An exposed beta sheet poses an awkward chemical problem. It offers a binder a broad surface on which greasy side chains lie close to charged ones and to backbone polar groups, and any polar group stripped of water needs a new partner. The target here was a DUF503 domain-containing protein from Planctomycetota, possibly just one domain of it, and the binder was a helical minibinder of 89 residues.

Target sequence: MVIGVLQVELVVDGSTSLKDKRRVVKSLKDRLHREHQVSVAEVGMQDSMTTAVLGIVMAASDVKYAQGAMDKLVDKIMAGRGYYVQDHNLELLTGQ

Starting binder: SLLEAIRGFIEVLESDIKNPTKKKVRQAHRAAVFSVHALKDAGGDEEREMMHELLATLRELRKAAEAAGLGEEAALIKQVEEVLEEILS

This is the structural model for those sequences.
């Protein structure tokens, strides 16, 4: 069992309210959930009007598959519109 | 599924308890923060039961980290325990 954990810090373009930010973040979460076999949650900066931290997790049986799938996910998130990625951190947890 | 992923994470935590390092405890902290938010958002009975299991395991990790001289890292784990305790109260 391999657990891929991706944390992404997003800055929402032109956001002037929590509602503006939440709309963009929700759209991204819904898209990631539909197009990938991942779990997504907002894990930080919930009170910021412009910045959000998303956590994305997947379970896989193979490290190389998990690494490749998570790399593609990062590329997809980086290519998205309405926000920019300020930072990201990807980790694979294997229990050893 | 979410529960399957978090069960796998708990297994990783059990391994980290045996030989905690600064890197492993900091990684565990980030994954624990995700797990708490995801379980809370899902909101079901099974998710709440998983929160209890996660809390018990995090308490063990914190104690192991303290014993290993990783006080700053143990404080990070304590913060997640407090969030879980608030949710479960």

All structures and binding changes described here were computed, not measured. A script chose the mutations, always in the binder, and each step applied them to the best design so far. The starting design could not be placed on the target with confidence.

The first step combined F34L and H37W in the binder's second helix. Should both be made, the prediction ran, recognition of the target would deteriorate. Neither the starting design nor this variant had a reliable binding mode, so no contacts could explain the decline. Both mutations were dropped.

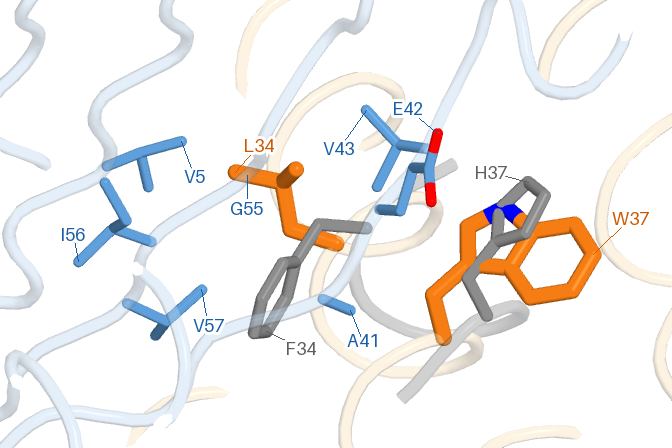
F34L and H37W are shown near target V43, G55 and V57, with old side chains in gray, new ones in orange and target residues in blue. These views use one predicted model apiece and draw its polar contacts as dashes; the text goes by what most predictions agree on, which may be fewer bonds.

In the variant with S1Y and F34I, predicted recognition of the target was better. A defined interface appeared, with binder I34 resting against target V43, G55 and V57. At the binder's N terminus, Y1 lay against target Q37 and V38 and hydrogen-bonded to the backbone of Q37 and A59. A glycine among valines leaves a shallow hollow, which may have suited isoleucine better than phenylalanine, although neither mutation was tested alone. Both were carried forward.

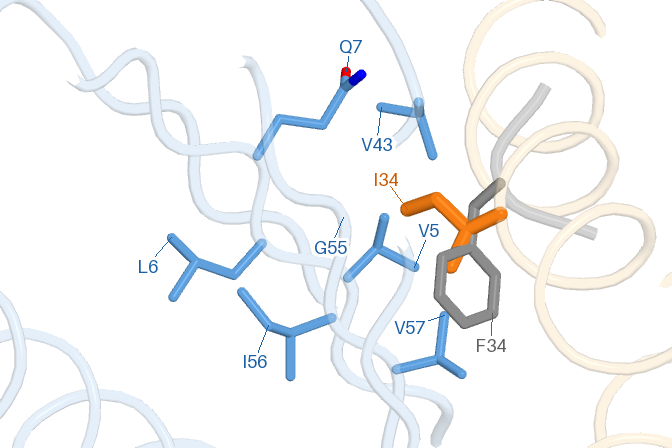
F34I is shown with target V5, V43, G55 and V57.

Carrying V12S in its first helix, the binder was severely impaired in predicted binding relative to the best design so far. Its V12 had touched target L93, whereas the serine variant could not be placed reliably. A small polar side chain probably could not replace that hydrophobic contact, and valine stayed.

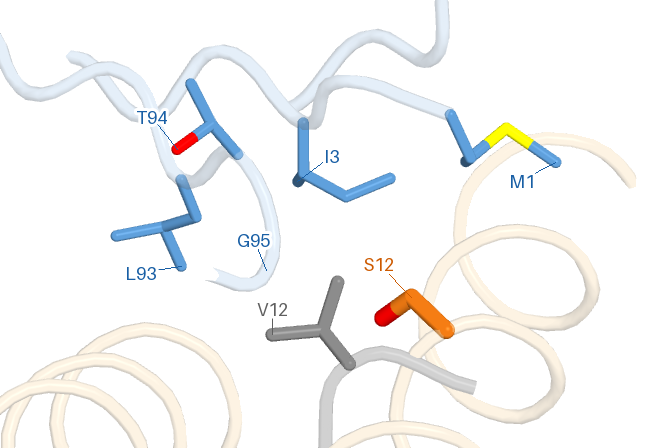
V12S is shown with target I3, L93 and T94.

G8P, F9Y and R30L, when placed in the best design so far, shifted modelled binding very unfavorably. Binder G8 had grazed target M1 and I3, F9 had covered target I3 and L93, and R30 had formed a salt bridge with target E91. Afterward, no dependable arrangement remained. Proline within a helix, a hydroxyl on a greasy patch and a lost charge pair were all plausible causes. None of the three was kept.

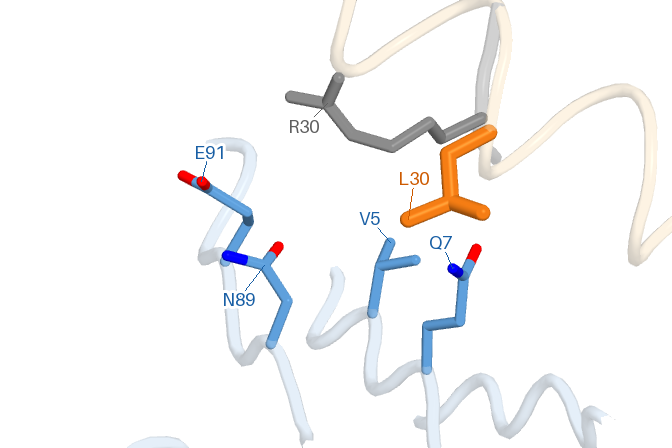
R30L is shown with target Q7, N89 and E91.

Binding was next evaluated for F9Y, K24R and Q27H, which together were predicted to hurt it badly. Besides the contacts of F9 with target I3 and L93, binder K24 had hydrogen-bonded to the backbone of target Q96, and Q27 had lain against target E91 and L93. The variant had no clear placement and was discarded. F9Y had now featured in two large losses, which made it a suspect without isolating its effect.

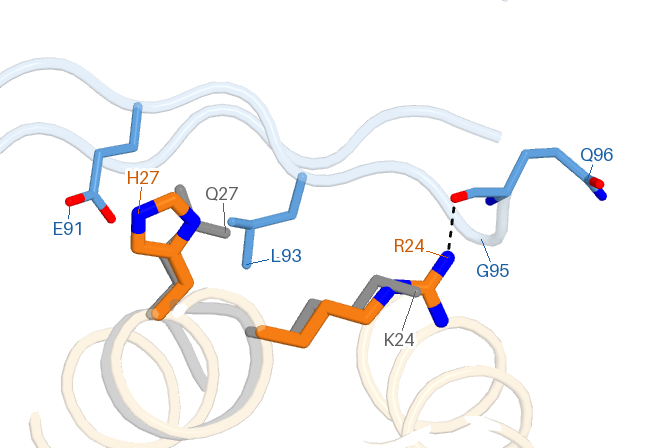
Q27H and K24R are shown with target E91, L93 and Q96.

Should G8V be made in the first helix, recognition was expected to improve. Where glycine had scarcely reached target M1 and I3, valine settled against M1 and A59. Binder L2 also gained contact with target S39, and binder V12 with target T94. Valine probably filled space that glycine had left empty, and this variant became the best design so far.

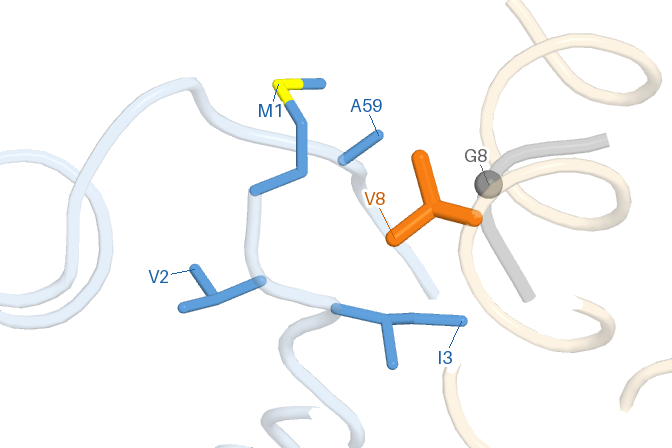
G8V is shown with target M1, V2, I3 and A59.

In the V8F variant, computed recognition was poorer. The ring touched target M1, V2 and I3 but gave up A59. Binder H37 gained a hydrogen bond to the backbone of target E42, while binder L2 and S15 stopped resting on target S39 and G95, respectively. Such scattered changes suggested that the larger side chain had nudged the whole binder. Valine was retained.

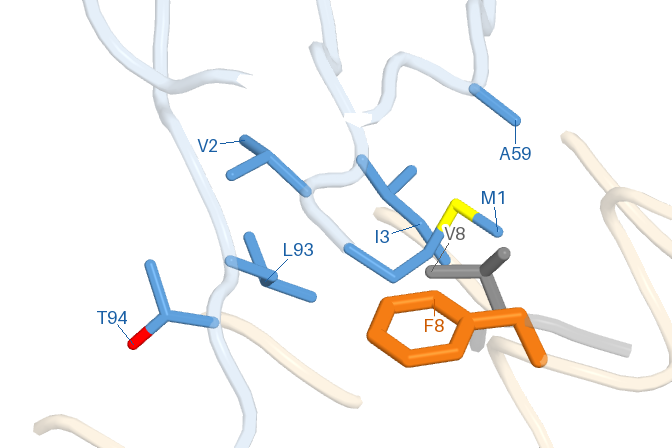
V8F is shown with target M1, V2, I3 and A59.

With Y1D, E4I and I34M, the binder was greatly impaired in predicted binding. Previously Y1 had touched target Q37, E4 had brushed target A59, and I34 had sat over target V43, G55 and V57. The variant could no longer be positioned with confidence and was set aside. Flexible methionine may have fitted less snugly than isoleucine, but the altered charges near the N terminus could equally have mattered.

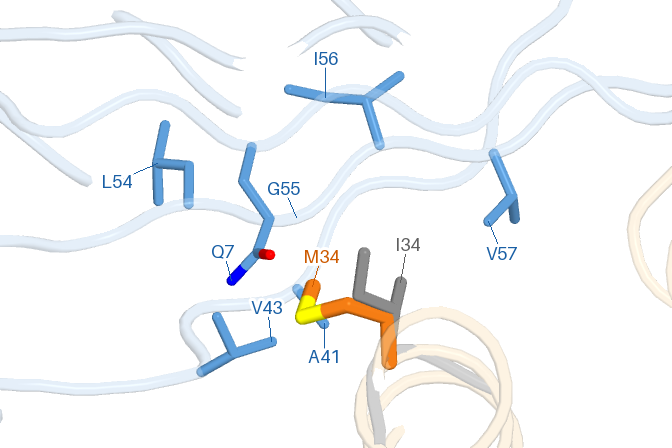
I34M is shown with target V43, G55 and V57, with the variant laid onto the earlier design's pose.

D41E, when introduced into the second helix, shifted modelled binding favorably. Aspartate had made only glancing contact with target A41. Glutamate lay against that residue, formed a salt bridge with target K29 and hydrogen-bonded to the backbone of target E42. Since the charge was the same, the gain most likely came from the reach of an extra methylene group. The mutation was kept.

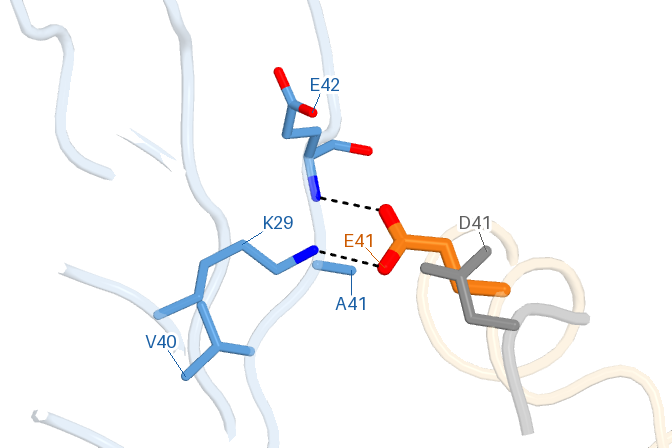
D41E is shown with target K29, A41 and E42.

Binding was then computed for V8W, which hurt it. Valine had been touching target M1, V2 and A59, while tryptophan spread over M1, A59, A60 and S61. Binder Y1 regained contacts, but binder V12 and A31 parted from target L93 and V5, and the binder's L2 backbone lost a hydrogen bond to target S39. As with phenylalanine, bulk here seemed to cost fit elsewhere, so valine remained.

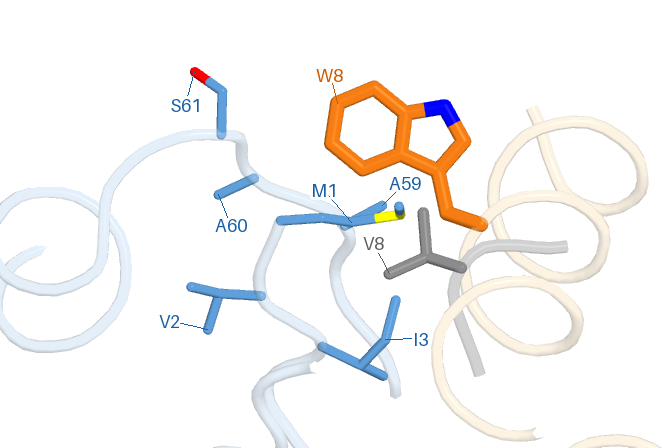
V8W is shown with target M1, A59, A60 and S61.

Were E41I to be made, recognition was predicted to deteriorate sharply. Isoleucine preserved the contact with target A41 but could neither pair with target K29 nor accept a hydrogen bond from the backbone of target E42. Together with the aspartate comparison, this implied that the position needed both a carboxylate and the length to deliver it. Glutamate stayed.

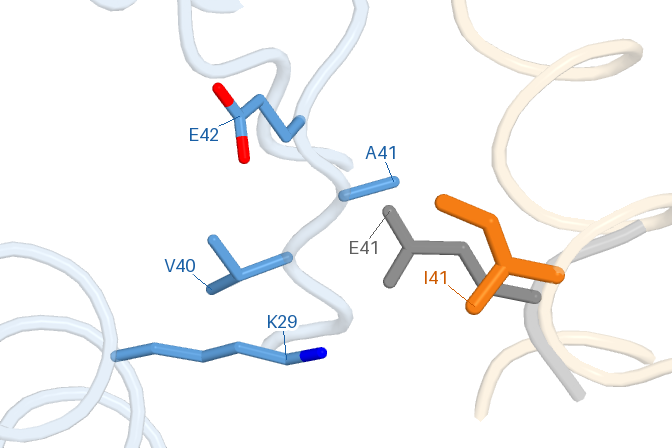
E41I is shown with target K29, A41 and E42.

In the H37Y variant, modelled recognition was essentially intact. Both rings leaned on target V43, but tyrosine lacked histidine's hydrogen bond to the backbone of target E42. That bond apparently added little, as often happens where water can serve as a substitute partner. With no clear gain, the mutation was not adopted.

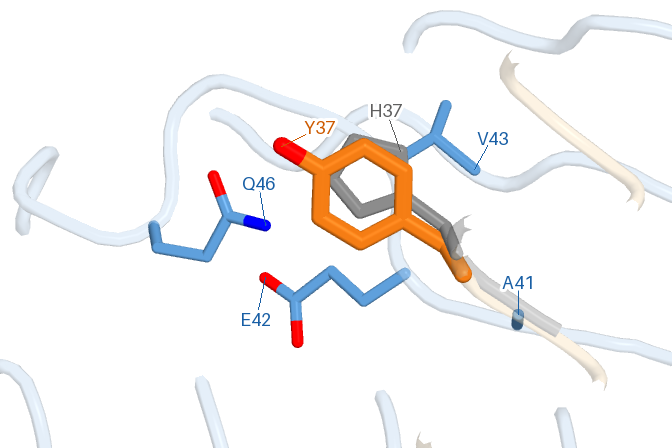
H37Y is shown with target E42, V43 and Q46.

Carrying A38W in the second helix, the binder fell far behind the best design so far in predicted binding. Alanine had only skimmed target A41, and tryptophan met target S39 instead. Binder V8 traded target V2 for I3, and binder K24 gained a hydrogen bond to the backbone of target Q96. However, binder L2 lost its bond to target S39, and binder V12 left target L93. The indole was perhaps too large for the gap, and it was rejected.

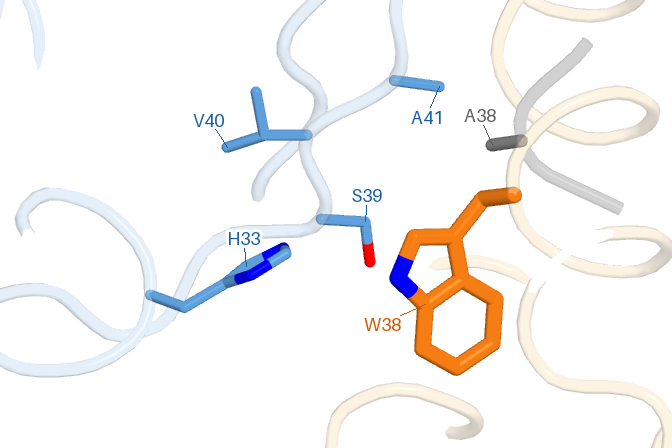
A38W is shown with target H33, S39 and A41.

A5G, when placed in the first helix, shifted computed binding strongly for the worse. Alanine had rested on target M58, whereas glycine made only faint contact with target I3 and A59. Among other rearrangements, binder L2 lost hold of target S39. Removing a methyl group may have cost both close packing and helix stability, because glycine makes a backbone more flexible. Alanine was retained.

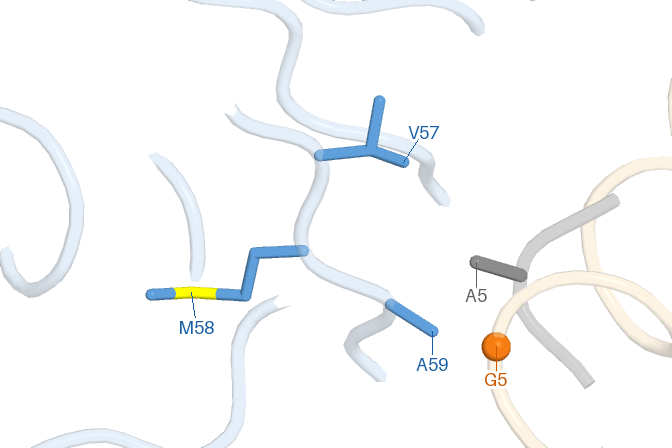
A5G is shown with target V57, M58 and A59.

Binding was evaluated for Q27F in the second helix, which was predicted to hurt it greatly. Glutamine had been touching target L93, and phenylalanine reached I3, V5, E91 and L92 as well. Meanwhile, binder L2, V8 and A31 lost interactions with target S39, V2 and V5, respectively. The ring may have propped the helix away from the sheet or shielded target E91 from water. Despite its wider footprint, it was dropped.

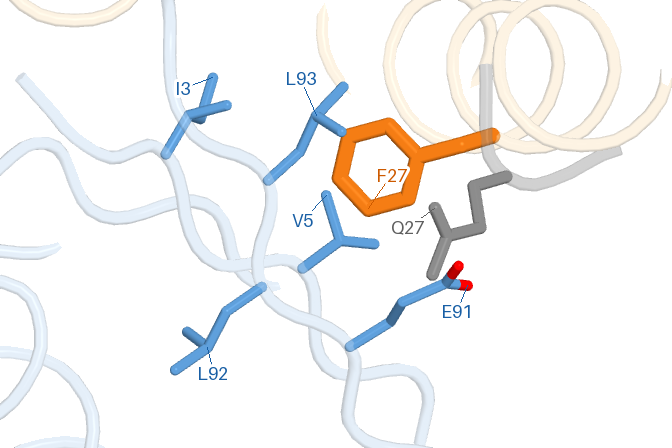
Q27F is shown with target I3, V5, E91 and L93.

Should S35F be made in the same helix, recognition was expected to improve. Serine had had no consistent partner, while phenylalanine reached target I3 and V57, probably covering hydrophobic surface that had gone unused. Binder Y1 recovered contacts with target Q37, V38 and A59. Binder L2 and V8 again parted from target S39 and V2, so those losses alone were unlikely to explain the preceding declines. S35F was carried forward.

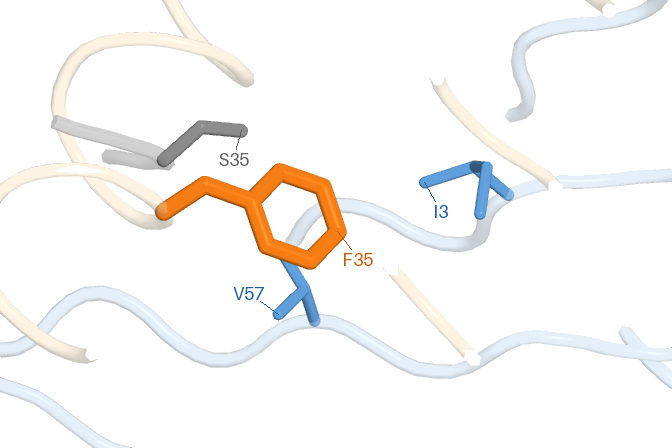
S35F is shown with target I3 and V57.

In the variant combining Y1S, H37Q and A38I, predicted recognition was better. Serine gave up all of tyrosine's contacts, and the binder's new Q37 touched target V43 as histidine had. Binder I38 stretched across target S39, V40, A41 and V57, where alanine had hardly reached A41. Elsewhere, binder Q27 gained a hydrogen bond to target E91, and binder V12 and A31 rejoined target L93 and V5, although binder V8, F9 and K24 each gave up an interaction. The isoleucine was the likeliest contributor, but no variant isolated it. All three mutations were kept.

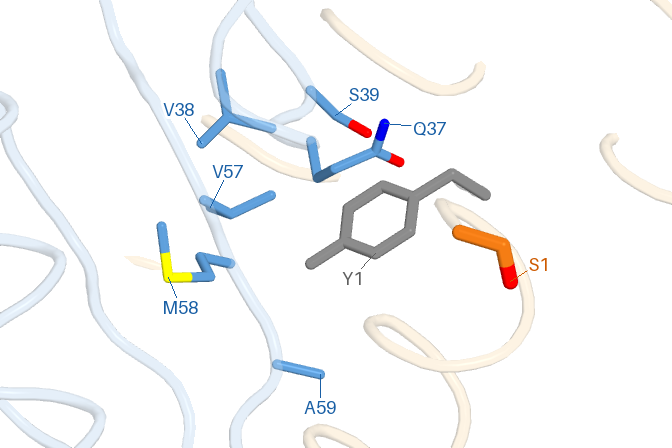
Y1S is shown with target Q37, V38 and A59.

Carrying K24R in the second helix, the binder was about unchanged in modelled binding. Lysine and arginine each hydrogen-bonded to the backbone of target Q96, suggesting that either long, positive side chain could serve the target's C terminus. Lysine stayed.

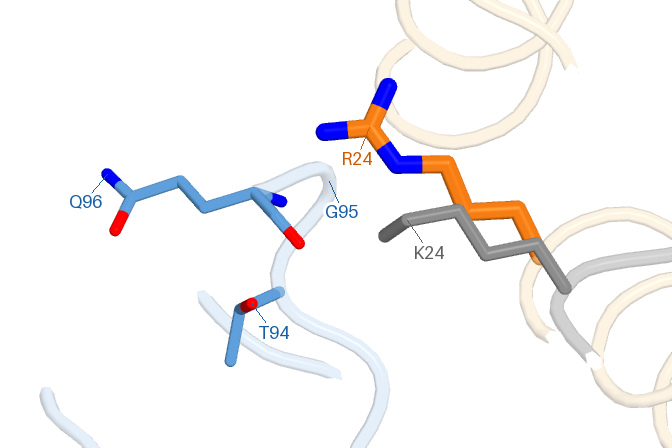
K24R is shown with target T94, G95 and Q96.

The best design overall carried G8V, F34I, S35F, H37Q, A38I and D41E, with position 1 back at its original serine. Its interface was confidently modelled, and its predicted binding was far better than that of the start.

Final binder: SLLEAIRVFIEVLESDIKNPTKKKVRQAHRAAVIFVQILKEAGGDEEREMMHELLATLRELRKAAEAAGLGEEAALIKQVEEVLEEILS

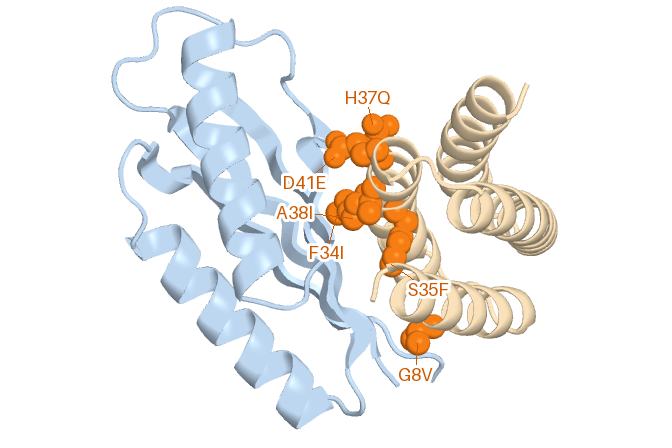
The final complex is shown with the target in pale blue, the binder in pale orange and the side chains that differ from the start as orange spheres.

Against this target, the predictions favored a hydrophobic stripe on the binder's second helix, sized to fit the sheet. Binder I34 covered target V43, G55 and V57, binder F35 covered target I3 and V57, and binder I38 spanned target S39 to A41, with the small A31 over target V5. The first helix extended that surface, with V8 against the target's N-terminal residues and F9 and V12 against target L93.

Around this core, the predictions favored polar side chains long enough to reach their partners, most clearly glutamate at binder position 41 for target K29. Binder Q27 and R30 engaged target E91, though R30 was never changed alone, and binder S15 and K24 bonded to the target's C-terminal backbone. Binder positions 24 and 37 tolerated some variation, and tyrosine at position 1 appeared dispensable.

The predictions disfavored large aromatic rings at binder positions 8, 27 and 38, glycine at 5, serine at 12, and a shorter acid or a nonpolar side chain at 41. They favored added bulk where it seemed to fill a gap, and only up to the size that the gap could hold.